The nanobody covers an acidic surface of its target, a transcriptional regulator, where short strands and their neighboring loops mix glutamates and aspartates with nonpolar side chains and glycines.

Target sequence: MSIKPGSIVEMLELGPEPIDPKLALYYAPGTQHRVIGYDPVTWEVELINPDNGSEDPGDGVTFFPGEYKLIVE

Starting nanobody: EVQLVESGGGLVQPGGSLTLSCAASGSSISGYRMAWYRQAPGKKRELVAGIRTDGTANYMDSVKGRFTISRDNAKNSVYLQMNSLRAEDTAVYYCTAGTRYSPVATGLGYWGQGTLVTVSS

The predicted pose of the binder on its target:
């Protein structure tokens, strides 16, 4: 099973990497979000940043293994 | 802002080992996800290994079991232990630093100058 742009993930507890408090609320555990980028070496996902709404690579916010689970491939 | 300087590259025989070091300055690496990329002549740059702020590591399939990434936040340094080296590991190796907003995979993070590893008999 592989994550790709368009996949849906559900957020889990976030790890120690810094994040803006407003974004932490937006990505709170249990919320679901569409993936806009994925790195298969690191299993990092990039989710859309509501502040800019962009799907361009690098404009999103990165989340790490253990911070999300795959819902829809 | 972070400056990154790699060292430890060199010429080694197949089956040999090298340890690459990455010394950071300007800022503490404690808030950065760190990674090693490599680029062989005529090939695209590829992510070799990454390590999160809590020390959790991930590797590309072809180096699993042979390479180990580590970080020492107190020394502001990152390391790549490379064992059982093969000719296909020949490349320039780059240390990188990224955040949730500046992921290295998109070229938005900080990069070192690179250190050359040559695996040849």
């Amino acid at each position: 099973m592989s994550i790709k742009p368009g996949s849906i993930v559900e957020m889990l507890e976030l790890g120690p990497e810094p994040i803006d408090p407003k974004l932490a609320l937006y990505y709170a555990p249990g919320t679901q979000h569409r993936v806009i980028g994925y790195d298969p070496v690191t299993w990092e996902v990039e989710l859309i940043n509501p502040d800019n709404g962009s799907e361009d690579p690098g404009d999103g916010v990165t989340f790490f293994p253990g911070e999300y689970k795959l819902i829809v491939e | 802002e972070v400056q990154l300087v790699e060292s430890g590259g060199g010429l080694v025989q197949p089956g040999g080992s090298l340890t690459l070091s990455c010394a950071a300055s300007g800022s503490s690496i404690s808030g950065y996800r760190m990674a090693w990329y490599r680029q062989a002549p005529g090939k695209k740059r590829e992510l070799v290994a990454g390590i999160r702020t809590d020390g959790t590591a991930n590797y590309m399939d072809s180096v699993k079991g042979r390479f180990t990434i580590s970080r020492d936040n107190a020394k502001n340094s990152v390391y790549l232990q490379m064992n059982s080296l093969r000719a296909e590991d020949t490349a320039v190796y780059y240390c990188t630093a990224g955040t949730r907003y500046s992921p290295v995979a998109t070229g938005l993070g900080y990069w070192g100058q690179g250190t050359l590893v040559t695996v040849s008999s």

Numbering is sequential along each chain and follows no antibody scheme. At the start, the binder's Arg33, in CDR1, pairs with target Glu44, while Arg52 in CDR2 and Arg100 in CDR3 pair with target Glu17 and Glu67. All structures and outcomes here are computed, not measured, with each effect drawn from a comparison of predicted interfaces. Each variant is compared with the parent sequence, meaning the best design so far.

## P103S and T106W

What happens when CDR3 takes P103S and T106W together?

The pair is predicted to stabilize the complex, and this variant becomes the parent sequence. Thr106 rested on target Pro57 and Gly58. The much larger Trp106 keeps Gly58, spreads over the target strands at Gly37 to Asp39 and Glu44 to Glu46, and hydrogen-bonds to Thr62. Where Pro103 only grazed the surface, Ser103 hydrogen-bonds to target Glu44 and touches Thr62. A broad ring plausibly suits these strands, but the credit cannot be divided between the changes.

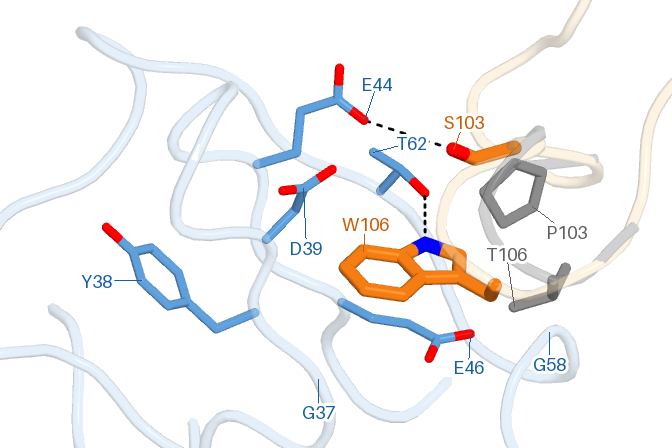
T106W and P103S, with old side chains in gray, new ones in orange, and target residues including Tyr38, Glu44 and Thr62 in blue. Throughout, dashed lines are the polar contacts of just the one model drawn; only those that persist from model to model count as bonds in the text.

## T99Q

How does the complex respond to T99Q in CDR3?

This change is predicted to destabilize it greatly and is dropped. Thr99 has no steady contact with the target, yet with glutamine the nanobody cannot be placed reliably. Lost contacts do not explain this, though the threonine may help shape the loop.

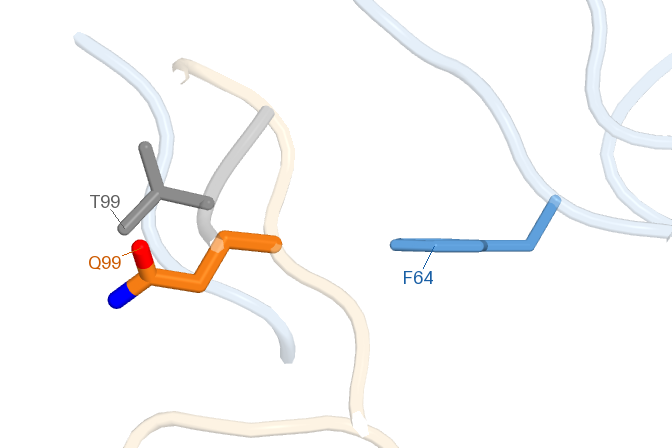
T99Q, shown with target Phe64.

## T56I, A105P and W106T

What comes of combining T56I in CDR2 with A105P and W106T in CDR3?

A large destabilization is predicted, so the parent sequence stands. Thr106 touches only target Gly58, giving up the tryptophan's coverage of the strands and its hydrogen bond to Thr62. Pro105 loses alanine's faint contact with target Asp39 and Glu44, position 56 stays out of the interface, and binder Arg52 parts from target Glu67. The missing ring is a likely contributor, though its effect is not isolated.

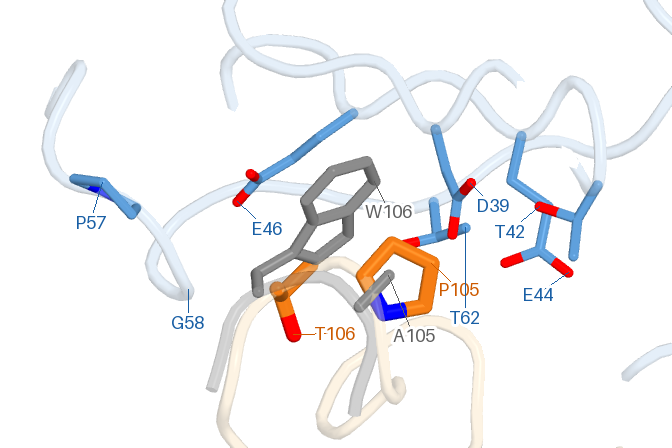
W106T and A105P, with target residues including Asp39, Glu44, Gly58 and Thr62.

## R52Y and W106T

What if W106T is paired with R52Y in CDR2?

Together they are predicted to destabilize the complex severely, and neither is kept. Tyr52 still lies against target Glu17 and Phe64, but its neutral ring cannot replace arginine's salt bridges to Glu17 and Glu67, and a hydrogen bond to the Pro65 backbone goes too. Thr106 hardly reaches the target, and binder Arg100 loses its salt bridge to target Glu17. Charge pairing and packing suffer at once.

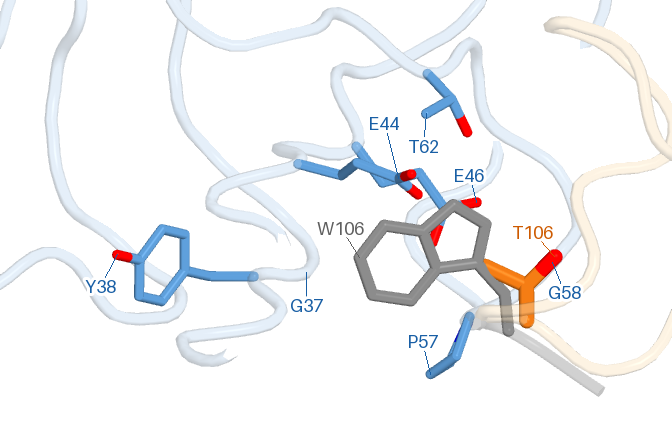
W106T, with target residues including Gly37, Tyr38, Glu46 and Thr62.

## R33A and R100H

How does a variant with R33A in CDR1 and R100H in CDR3 fare?

Its changes are predicted to destabilize the complex greatly and are discarded. In the parent sequence, these arginines lie against target Phe64 and between them pair with Glu44, Glu17 and Glu67. The variant yields no trustworthy arrangement to inspect. Alanine and a mostly neutral histidine would be expected to complement those acids poorly.

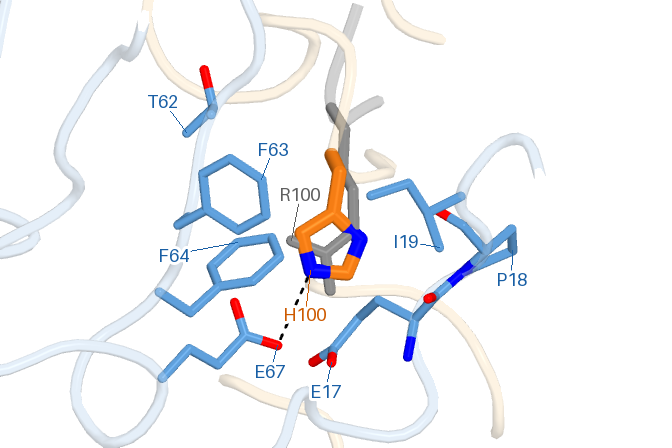
R100H, with target residues including Glu17, Phe64 and Glu67.

## L108K

What does L108K do near the end of CDR3?

It is predicted to stabilize the complex and joins the parent sequence. Leu108 simply leaned on target Gly58. Lys108 preserves that contact and adds a salt bridge to target Asp59. Lysine seems to fit because its hydrocarbon stem can still pack while its charged tip reaches a nearby acid.

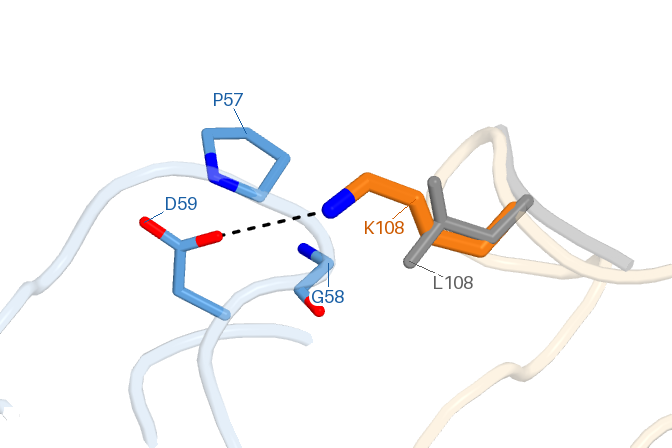
L108K, with target Pro57, Gly58 and Asp59.

## R100N

What follows from R100N alone in CDR3?

The prediction is a sharply destabilized complex, so arginine stays. Arg100 pairs with target Glu17 and Glu67, hydrogen-bonds to the backbone of Glu17, Pro18 and Thr62, and lies along Ile19, Val61 and Phe64. With asparagine, no dependable binding position emerges. A short, neutral side chain probably cannot span this site or balance its charge.

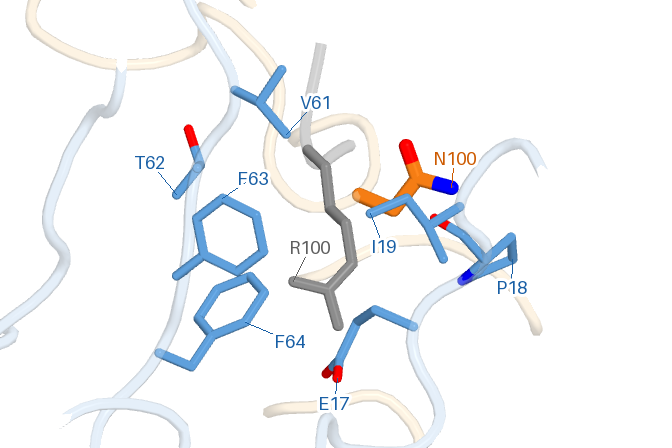
The R100N variant laid onto the parent's pose, with target residues including Glu17, Ile19 and Thr62.

## G31L

Does G31L in CDR1 alter the complex?

Predicted stability is essentially unchanged, and the parent sequence keeps glycine. Gly31 only brushes target Pro18, and Leu31 does no more. The added hydrophobic bulk apparently finds little to settle against at this edge of the interface.

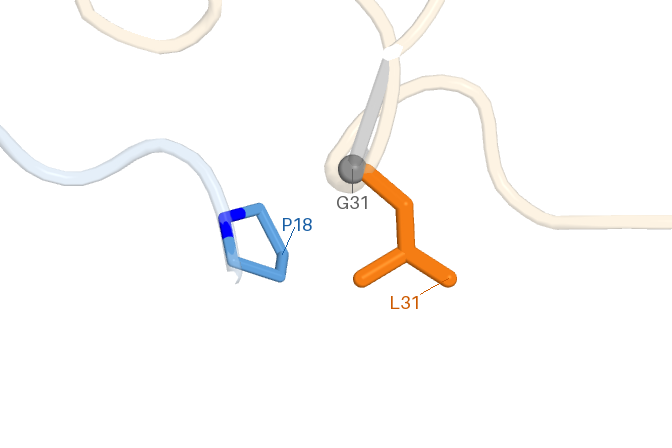
G31L, with target Pro18.

## G31L and N58V

And if G31L comes with N58V in CDR2?

The pair is predicted to leave the complex about as stable as before and is not adopted. Leu31 has no lasting contact here. The binder's Val58 sits against target Thr42, whereas Asn58 only skimmed Val41 and Thr42, but the closer fit brings no evident gain.

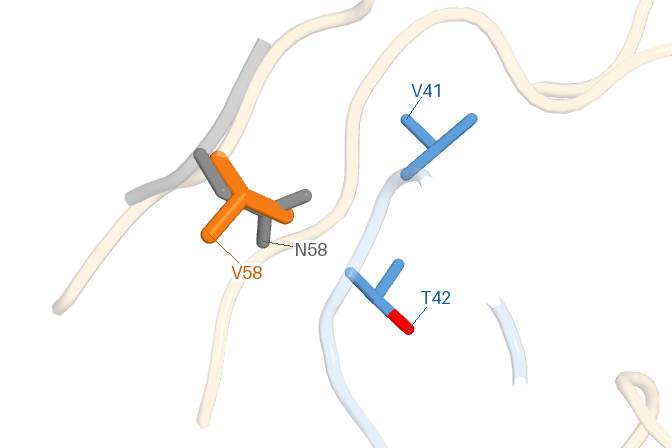
N58V, with target Val41 and Thr42.

## R52F, T53K and Y101W

What is the effect of R52F and T53K in CDR2 with Y101W in CDR3?

The set is predicted to destabilize the complex heavily and is left behind. In the parent sequence, Arg52 pairs with target Glu17 and Glu67, and Thr53 hydrogen-bonds to that same Glu17. Binder Tyr101 nestles against target Ile19, Leu23 and Val61 while bonding to the Asp20 backbone. The variant's placement is too uncertain to show which interactions survive or which change matters most.

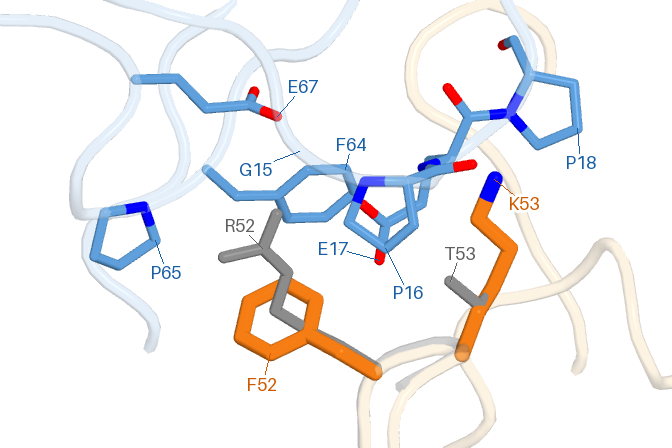
R52F and T53K, with the variant laid onto the parent's pose, near target residues including Glu17, Phe64 and Glu67.

## T99I

How does T99I in CDR3 compare with the parent sequence?

Isoleucine is predicted to destabilize the complex greatly, so threonine remains. Thr99 makes only glancing contact with target Thr62, and the variant has no reliable docking position. Isoleucine is branched like threonine and glutamine is polar, yet neither substitutes for it. Threonine's small size or its hydroxyl may support the loop, although the contacts cannot confirm this.

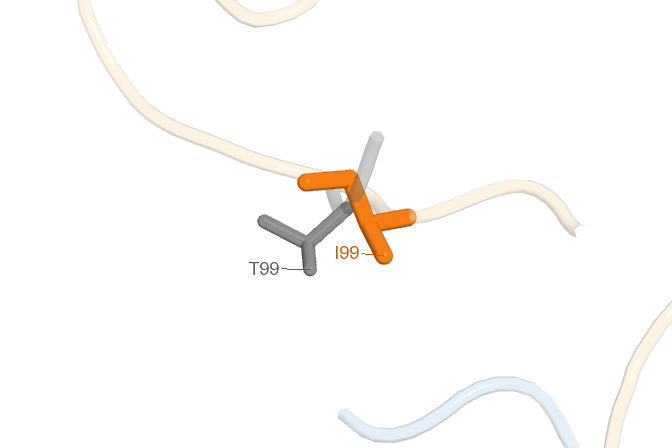
T99I, with no target residue close enough to be drawn.

## N58H and S103Q

What do N58H in CDR2 and S103Q in CDR3 do together?

They are predicted to destabilize the complex and are not carried forward. His58 settles against target Thr42. Gln103 trades serine's hydrogen bond to target Glu44 for one to Thr62 and touches target Gly58. Meanwhile, binder Trp106 loses contact with target Gly37, Tyr38 and Asp39. The longer glutamine may nudge the ring aside, though the histidine could also contribute.

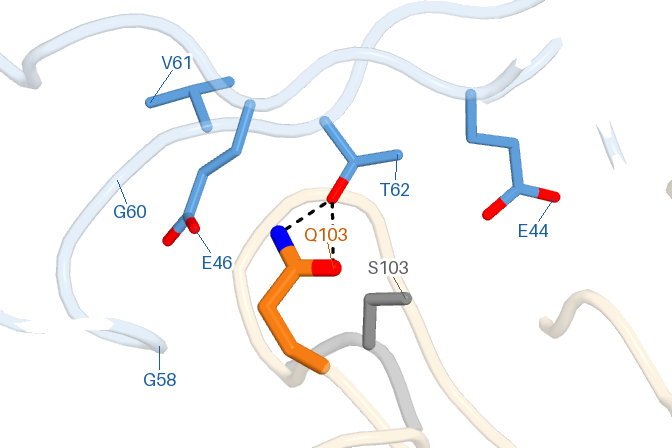
S103Q, with target residues including Glu44, Gly58 and Thr62.

## A105G

What happens with A105G, which removes a methyl group from CDR3?

A large destabilization is predicted, and alanine is retained. Ala105 lightly touches target Asp39 and Glu44, and glycine still grazes Asp39. The larger difference is next door, where binder Trp106 loses its contact with target Val45 and its hydrogen bond to Thr62. Glycine's flexibility may loosen the backbone that positions the ring.

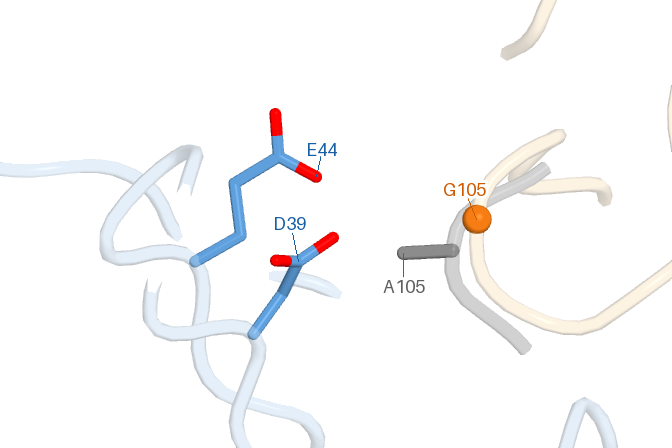
A105G, with target Asp39 and Glu44.

## T53I, N58V and V104P

Where do T53I and N58V in CDR2, plus V104P in CDR3, lead?

This combination is predicted to stabilize the complex and becomes the parent sequence. Ile53 gives up threonine's hydrogen bonds to target Glu17 but lies against both Pro16 and Glu17. Val58 meets target Thr42, and Pro104, like the valine before it, has no steady target contact. Elsewhere, binder Arg100 gains contact with target Phe63, while binder Arg52 and Trp106 shed some packing.

Because N58V made little difference alongside G31L, nonpolar packing by Ile53 or loop stiffening by Pro104 seems the likelier cause, but neither is tested alone.

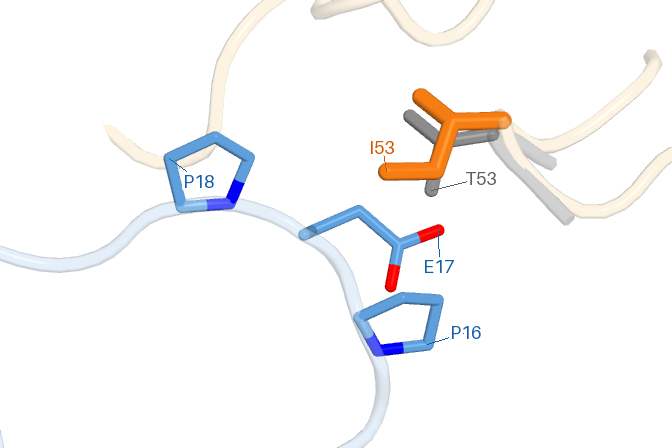
T53I, with target Pro16, Glu17 and Pro18.

## R100L

How does the interface respond to R100L in CDR3?

Leucine is predicted to destabilize the complex severely and is not kept. It preserves packing against target Ile19, Phe64 and Glu17, along with the backbone-to-backbone hydrogen bond to Thr62. It lacks arginine's salt bridge to target Glu67 and its side-chain hydrogen bonds to the target backbone. Nonpolar contact alone appears insufficient here.

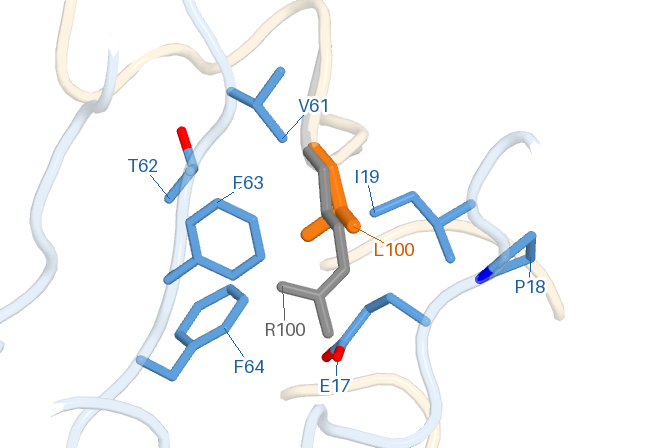
R100L, with target residues including Glu17, Ile19, Thr62 and Phe64.

## V58N and W106V

What results from V58N in CDR2 with W106V in CDR3?

The complex is predicted to be greatly destabilized, so the parent sequence holds. Asn58 still meets target Thr42, but Val106 reaches only target Pro57 and no longer covers the strands. The binder's arginines also rearrange: Arg33 gains a salt bridge to target Glu17, while Arg52 loses its bridges to Glu17 and Glu67. The contacts point toward the missing tryptophan, without isolating it.

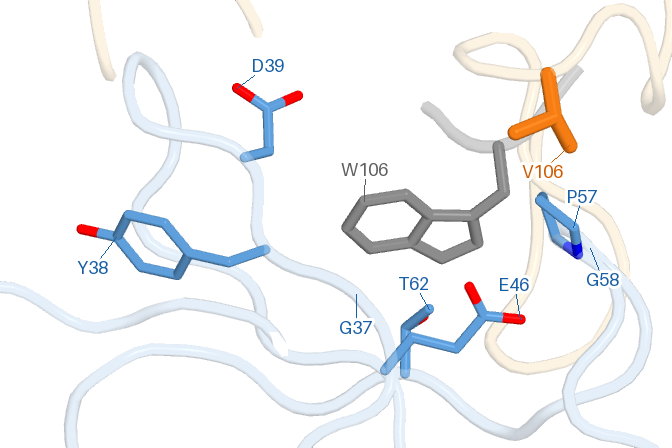
W106V, with target residues including Tyr38, Glu46, Pro57 and Thr62.

## R100K

What about R100K, which exchanges one positive side chain for another in CDR3?

This change is predicted to destabilize the complex sharply and is set aside. Lys100 keeps the salt bridge to target Glu67, hydrogen bonding to Thr62 and much of the packing. It loses target Phe64 and the hydrogen bonds to the Glu17 and Pro18 backbone, and binder Arg52 loses its salt bridges. Beyond charge, the site seems to need arginine's flat guanidinium group, which donates hydrogen bonds in several directions.

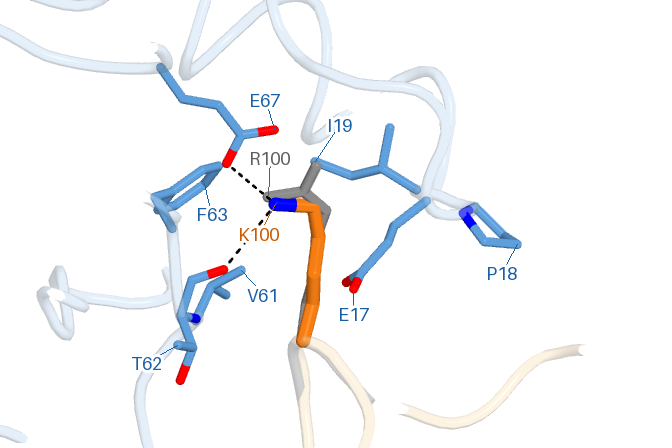
R100K, with target residues including Glu17, Pro18, Thr62 and Glu67.

## What the target wants from a binder

The best design overall carries T53I, N58V, P103S, V104P, T106W and L108K. Its interface is modelled with confidence, and its complex is predicted to be far more stable than the starting one.

Final nanobody: EVQLVESGGGLVQPGGSLTLSCAASGSSISGYRMAWYRQAPGKKRELVAGIRIDGTAVYMDSVKGRFTISRDNAKNSVYLQMNSLRAEDTAVYYCTAGTRYSSPAWGKGYWGQGTLVTVSS

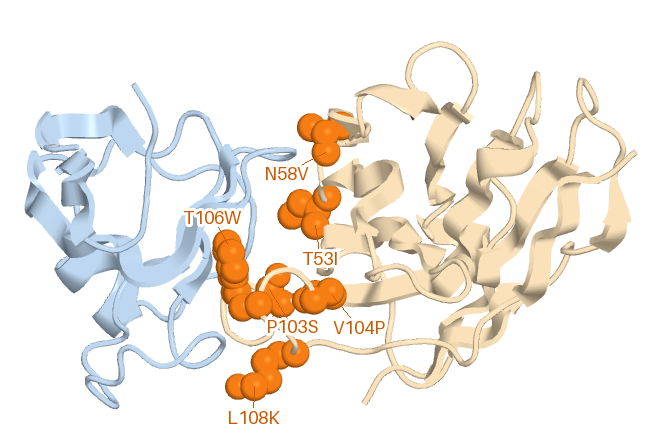
The whole final complex, with the target in pale blue, the binder in pale orange and side chains that differ from the start as orange spheres.

The predictions favor positive side chains facing the target's acids: binder Arg33 at Glu44, Arg52 at Glu17 and Glu67, and Lys108 at Asp59. At binder position 100 they favor arginine specifically, which combines charge, packing and hydrogen bonds to the target backbone. They also favor designs with a broad tryptophan at 106 across the target strands. Around these, the best design keeps Tyr101 against target Leu23 and Val61, and sets nonpolar Leu47, Ile53 and Val58 against the target near Val41, Pro16 and Thr42, respectively.

The predictions argue against replacing binder Arg100, even with lysine, and against variants that remove the other interface arginines or shrink Trp106. They also discourage larger side chains at Thr99 and glycine at Ala105, binder positions that scarcely meet the target but may hold CDR3 in shape.